Nanobody variants against a CdiI immunity protein domain-containing protein

Target sequence: MDRDDVHTLLAELKDGHLLDDQNFKGLDIDAYLDERDEPSFADEWMQAYERYAGDSAVAEQEVLRSIRETAFKRTITLTGDPELAGYVSDDFGLIGCYLLHKHEQNDFVKRLLGSYRQGKLPLG

Starting nanobody, numbered sequentially rather than by an antibody scheme: EVQLVESGGGVVQPGGSLRLSCAASGSTSIFHFMYWYRQAAGIERELIATIRSNGIAIYVDSVKGRFTISRDNSENTMYLQMNSLRAEDTGLYYCAAEQFVDGLLFGYWGQGTLVTVSS

This is the structural model for those sequences.
């Protein structure tokens, strides 16, 4: 698989390979979101995001908009929870930013994508 | 329709402080990201601070330690506390926000509030 291709990521997301019922099975959404908000995780997430914050060339990419919207819609369909859908959409937006900048590597972002590819959520 | 309205701009001496507010109307949903941008005359608009719905914020280097972004989700309002102001902080300050509506991502901009730092 070409992990450096954002269009491959979008296709995997649309096909349900990255988000299906398995990711959310047995999930206590409120407890999970509280865990996401703990400084140890939330600060690392924002630190990774800081790399591309304010980069209009990256932020305006149509493929990133599609990734964010697709992840949001799939999570709503699977869980009915818009707050969780926002967190999942943000994860895929961040992953997509790093895939667009192929020379940039980030272990945290790799762990995010790895969790989804294992049929899990980050921290889960 | 969603509207963002900034307030709190004004004229201040170097070293002074101002607090900007950005009030959102027309939406009952929490904005996932909110932003402060500024634009000095003849320069492109620049991002200066970002805050996520959980309150975690980031800043560009030029304002770190001097500016603090915060938000009150219950009032749909974001703030920018600006301390130790410098002449180069002069400009038009915009708030911006993002939210999902029916699975589609929408962005909104305010009209701006003017900050002038002059001796």
């Amino acid at each position: 698989m070409d992990r450096d291709d954002v269009h491959t990521l979008l296709a995997e997301l649309k096909d349900g390979h990255l988000l299906d019922d398995q990711n959310f099975k047995g999930l206590d959404i409120d407890a999970y979101l509280d865990e996401r908000d703990e400084p140890s995780f939330a600060d690392e997430w924002m630190q990774a995001y800081e790399r591309y914050a304010g980069d209009s060339a990256v932020a305006e990419q149509e493929v990133l908009r599609s990734i964010r919207e697709t992840a949001f819609k799939r999570t709503i369909t699977l869980t009915g929870d818009p707050e969780l859908a926002g967190y999942v959409s943000d994860d895929f937006g961040l992953i997509g930013c790093y895939l667009l900048h192929k020379h940039e590597q980030n272990d945290f972002v790799k762990r995010l994508l790895g969790s989804y590819r294992q049929g899990k959520l980050p921290l889960g | 329709e969603v509207q963002l309205v900034e307030s709190g701009g004004g004229v201040v001496q170097p070293g002074g402080s101002l607090r900007l507010s950005c009030a959102a109307s027309g939406s009952t949903s929490i904005f996932h990201f909110m932003y402060w941008y500024r634009q000095a005359a003849g320069i492109e608009r620049e991002l200066i601070a970002t805050i996520r719905s959980n309150g975690i914020a980031i800043y560009v280097d030029s304002v770190k330690g001097r500016f603090t972004i915060s938000r009150d989700n219950s009032e749909n309002t974001m703030y920018l506390q600006m301390n130790s102001l410098r002449a180069e902080d002069t400009g038009l300050y915009y708030c911006a926000a993002e939210q999902f509506v029916d699975g589609l991502l929408f962005g909104y901009w305010g009209q701006g509030t003017l900050v002038t730092v002059s001796s």

All structures and binding outcomes here are computed predictions, with no experimental measurements behind them.

Round 1. N54D changes a binder CDR2 asparagine that hydrogen-bonds to target D37. With this change, predicted association deteriorates sharply from that of the starting design. The variant has no reliable pose, but the likely cause is that a hydrogen-bond donor becomes a negative charge facing another aspartate.

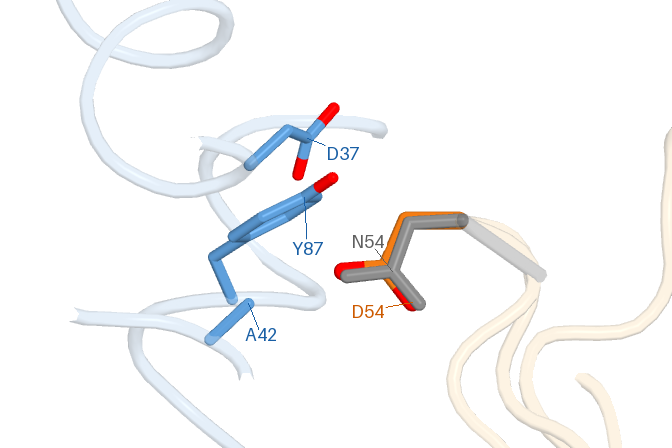
N54D laid onto the earlier design's pose, with the old side chain gray, the new one orange and target D37, A42 and Y87 blue. Only one of the repeated predictions is pictured each time, with dashes for its possible hydrogen bonds; only those that persist from model to model count as bonds in the text.

Round 2. L105V shortens a binder CDR3 leucine that rests against target R68 and E69 and hydrogen-bonds through its backbone to target R65 and E69. The predicted result is a loss of binding relative to the start, still the best design so far. The new contacts are uncertain. Valine is also hydrophobic, but may not reach as far along the aliphatic stems of those charged side chains.

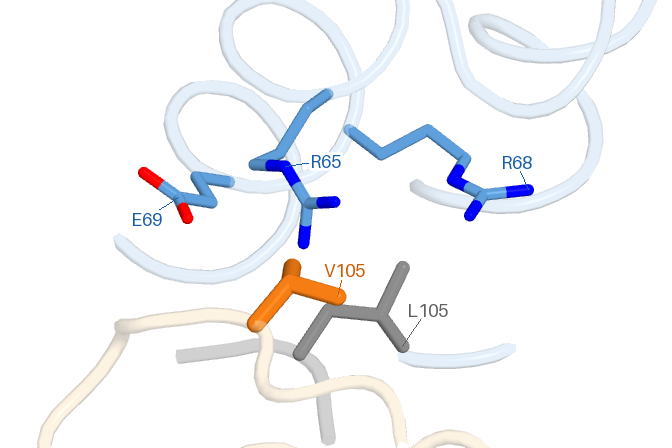
L105V beside target R65, R68 and E69.

Round 3. L105Y puts an aromatic ring where the same leucine meets target R68 and E69. There is reason to expect much weaker binding. No dependable complex emerges, though a plausible reading is that the broad, rigid ring fits poorly in a space that suits leucine.

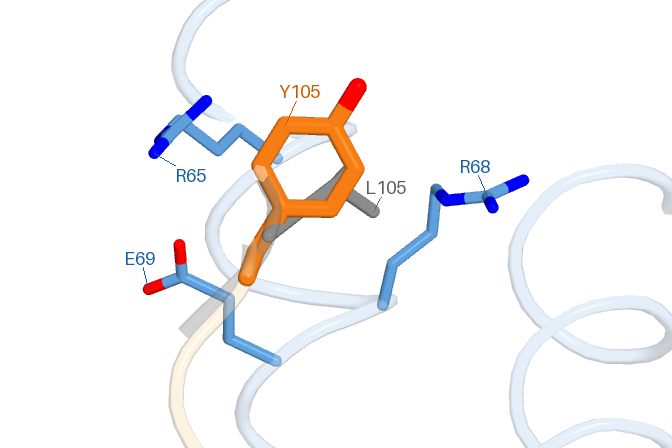
L105Y beside target R65, R68 and E69.

Round 4. H32N+L105Q pairs another replacement of that leucine with a change to binder H32, in CDR1, which lies against target G86 and hydrogen-bonds to target D90. The binder is now predicted to engage the target far less readily. Its placement is unresolved. Asparagine may fail to reproduce the histidine's contacts, and glutamine may be too polar to pack like leucine, but the two effects cannot be separated.

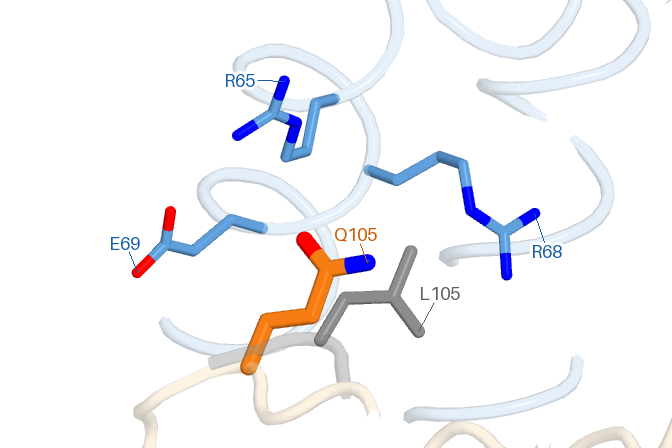
L105Q with target R65, R68 and E69.

Round 5. L104Y+L105Y replaces neighboring binder leucines: L104 only grazes target E69 and K73, while L105 sits against target R68 and E69. With both tyrosines, modelled association deteriorates greatly. There is no trustworthy pose to inspect. L105Y alone already brings a large loss, so this pair says little about tyrosine at 104.

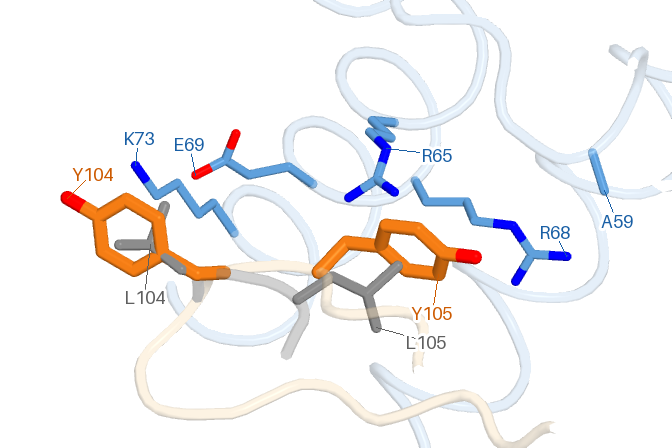
L104Y+L105Y among target A59, R65, R68, E69 and K73.

Round 6. E98R reverses the charge of a binder CDR3 glutamate that forms a salt bridge with target R68. Computed binding shows a loss against the starting design. The geometry is uncertain, but the change presumably trades an attractive ion pair for two arginines that repel each other.

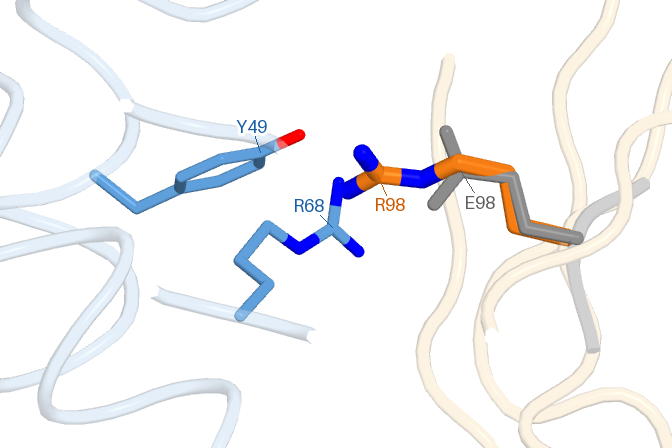
E98R laid onto the earlier design's pose, near target Y49 and R68.

Round 7. L105D places a short acidic side chain where the binder's leucine contacts target R68 and E69. Binding is expected to be much weaker. The variant settles into no clear pose. Although arginines are nearby, aspartate gives up hydrophobic surface and may be repelled by target E69. Valine, the most leucine-like replacement, costs least, which suggests that this site rewards aliphatic packing.

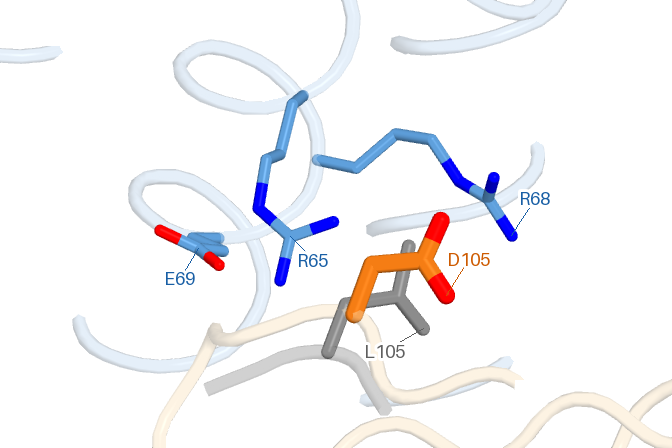
L105D overlaid on the earlier design's pose, with target R65, R68 and E69.

Round 8. F33R replaces a binder CDR1 phenylalanine that leans on target D90. The binder is now predicted to bind far less readily, and the start remains the best design so far. No reliable structure supports a new salt bridge. Target D90 already pairs with binder R52, and another positive charge may be hard to accommodate near that arginine and target R68.

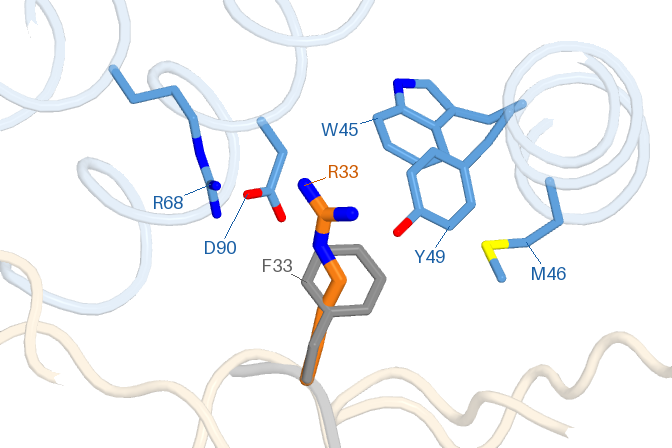
F33R laid onto the earlier design's pose, amid target W45, M46, Y49, R68 and D90.

Round 9. T50V+I56F changes two binder CDR2 residues, neither in steady contact with the target. With this pair, predicted association improves greatly, and both changes are carried forward. Binder V50 now packs against target M46, and binder F56 against target D37 and A42. Elsewhere, binder Y35 gains contact with target Y49, while binder N54 gives up its hydrogen bond to target D37 and rests on target E83. Valine swaps threonine's hydroxyl for a methyl, which should suit methionine, and phenylalanine reaches farther than isoleucine. This round alone cannot assign the gain to either.

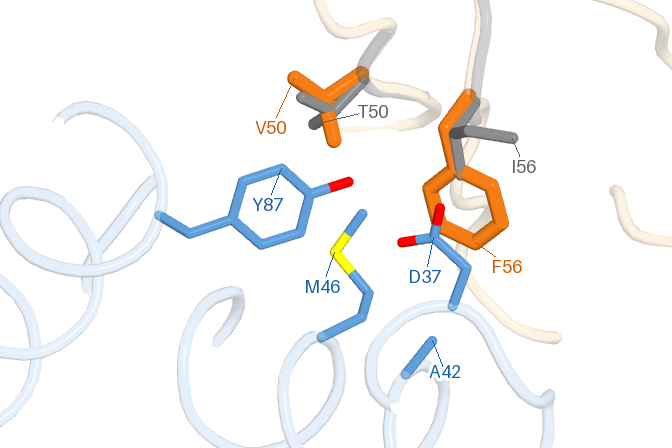
T50V+I56F with the old binder laid onto the new pose, showing target D37, A42, M46 and Y87.

Round 10. F33M puts a flexible, uncharged side chain in place of the binder ring that touches target D90. The predicted result is a large gain over the best design so far, and the change is kept. M33 still lies against target D90, so the contacts alone do not explain the gain. Methionine may fit more easily than a rigid ring while avoiding the charge that arginine brings.

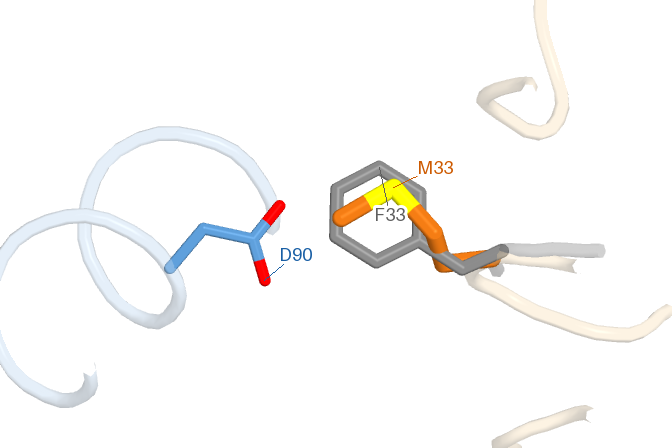
F33M next to target D90.

Round 11. L104G removes a binder CDR3 side chain that only brushes target E69 and K73. There is reason to expect weaker binding, so leucine stays. Glycine keeps the same marginal contacts, while binder L47 gains packing against target E50 and binder M33 loses it against target D90. One possible cause is that glycine loosens the loop that presents L105.

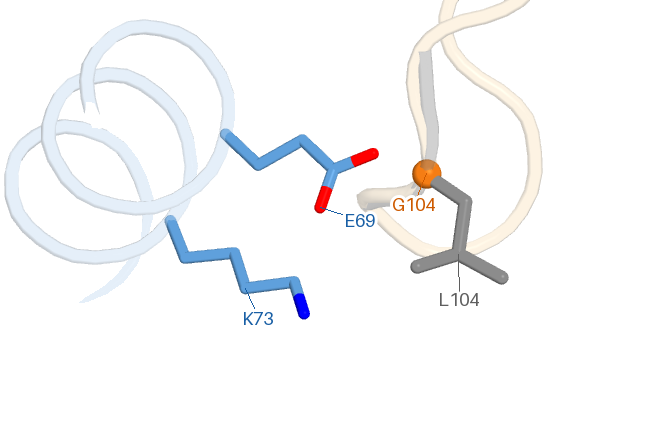
L104G near target E69 and K73.

Round 12. G103P changes the adjacent binder glycine, which lightly touches target E69, F72 and K73. The modelled binder now engages the target much less readily, and the change is dropped. No pose is firm enough to show new contacts. Proline restricts the backbone and lacks an amide hydrogen, so it may prevent a CDR3 shape that glycine allows.

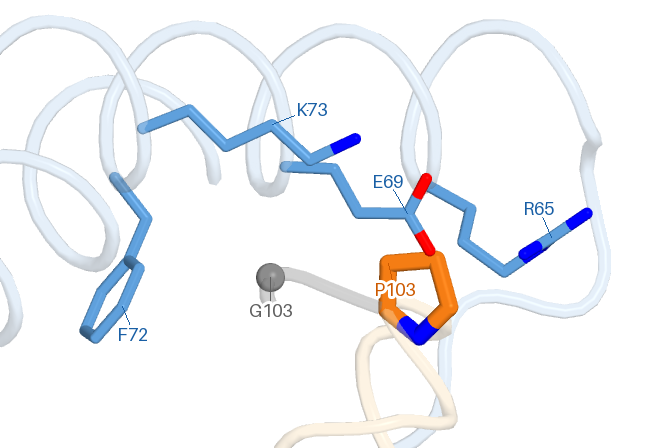
G103P laid onto the earlier design's pose, with target R65, E69, F72 and K73.

Round 13. N54I+D102N alters binder N54, which by now hydrogen-bonds to target E83 and Y87, and binder D102, a CDR3 residue that just reaches target K73. With these changes, predicted association deteriorates, and neither is kept. I54 packs against the same two target residues without the hydrogen bonds, and N102 stays peripheral. Binder S53 gains a hydrogen bond to target E83, and binder F100 gains contact with target S89. These apparently do not make up for the lost amide at 54, although removing a negative charge near target K73 may also contribute.

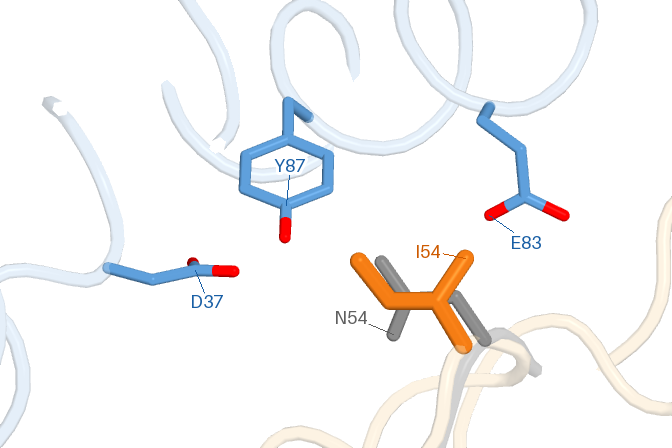
N54I with target D37, E83 and Y87.

Round 14. L104T puts a small polar residue where the binder's leucine skims target E69 and K73. Computed binding is on a par with the best design so far, which stays unchanged. T104 grazes only target E69, and binder M33 again loses its packing against target D90. That lost contact is therefore unlikely to explain the L104G result by itself, and loop flexibility fits both variants better.

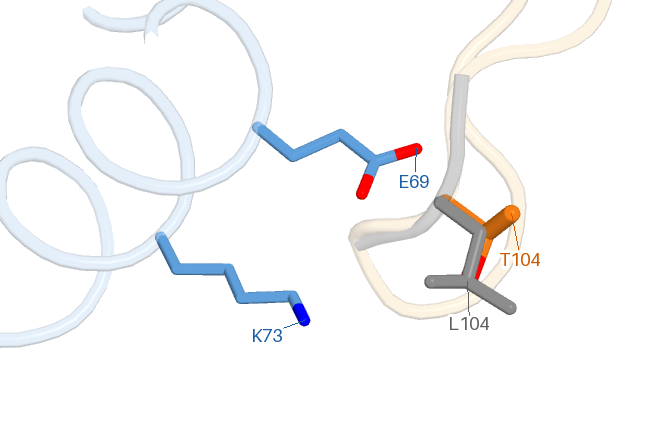
L104T near target E69 and K73.

Round 15. F56I returns binder position 56 to isoleucine, removing the ring that lies against target D37 and A42. Binding is expected to be about as strong as before, and F56 is retained. Isoleucine still contacts target D37 but no longer A42. The ring seems dispensable, which points to T50V as the main contributor in round 9, with the caveat that this comparison also includes F33M.

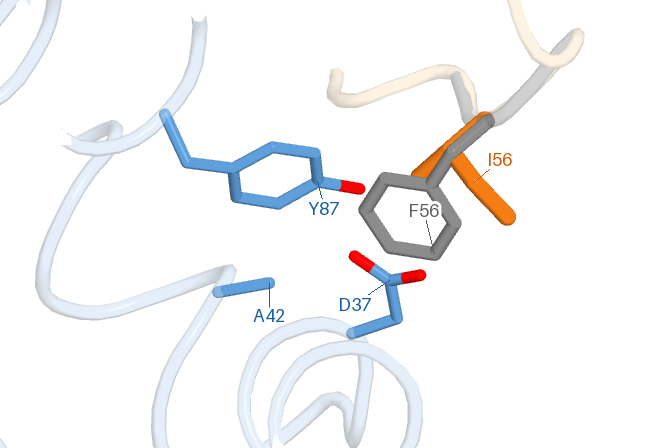
F56I with target D37, A42 and Y87.

The best design overall is the round 10 variant, F33M+T50V+I56F. It is predicted to bind far better than the start, and its interface is modelled with confidence.

Final sequence: EVQLVESGGGVVQPGGSLRLSCAASGSTSIFHMMYWYRQAAGIERELIAVIRSNGFAIYVDSVKGRFTISRDNSENTMYLQMNSLRAEDTGLYYCAAEQFVDGLLFGYWGQGTLVTVSS

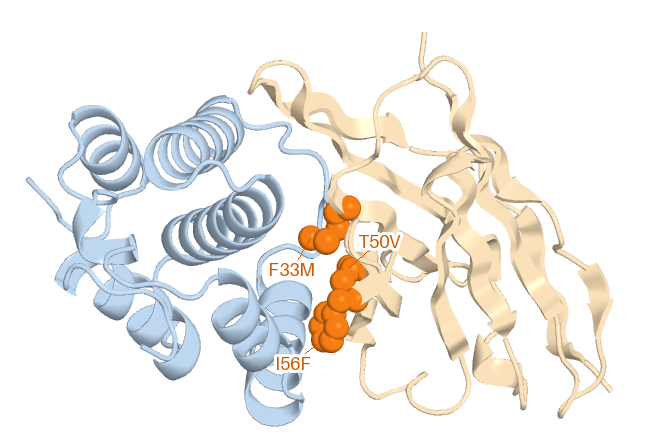
The whole final complex, with the target pale blue, the binder pale orange and the side chains of F33M+T50V+I56F as orange spheres.

The predictions favor a binder that covers target W45, M46 and Y49 with hydrophobic side chains, here V50, I58, L47 and Y35. At binder position 33, beside target D90, they prefer flexible, uncharged methionine to phenylalanine. Polar partners complete the site: binder H32 and R52 meet target D90, an acid at binder 98 pairs with target R68, and a neutral amide at binder 54 hydrogen-bonds to target E83 and Y87. In CDR3, F100 rests on target F72, and leucine is the best residue tried at 105, against target R68 and E69.

Binder position 56 accepts phenylalanine or isoleucine, and 104 accepts leucine or threonine. The predictions argue against arginine at binder 33 or 98, aspartate at 54, proline at 103, glycine at 104, and a shorter, aromatic or acidic side chain at 105.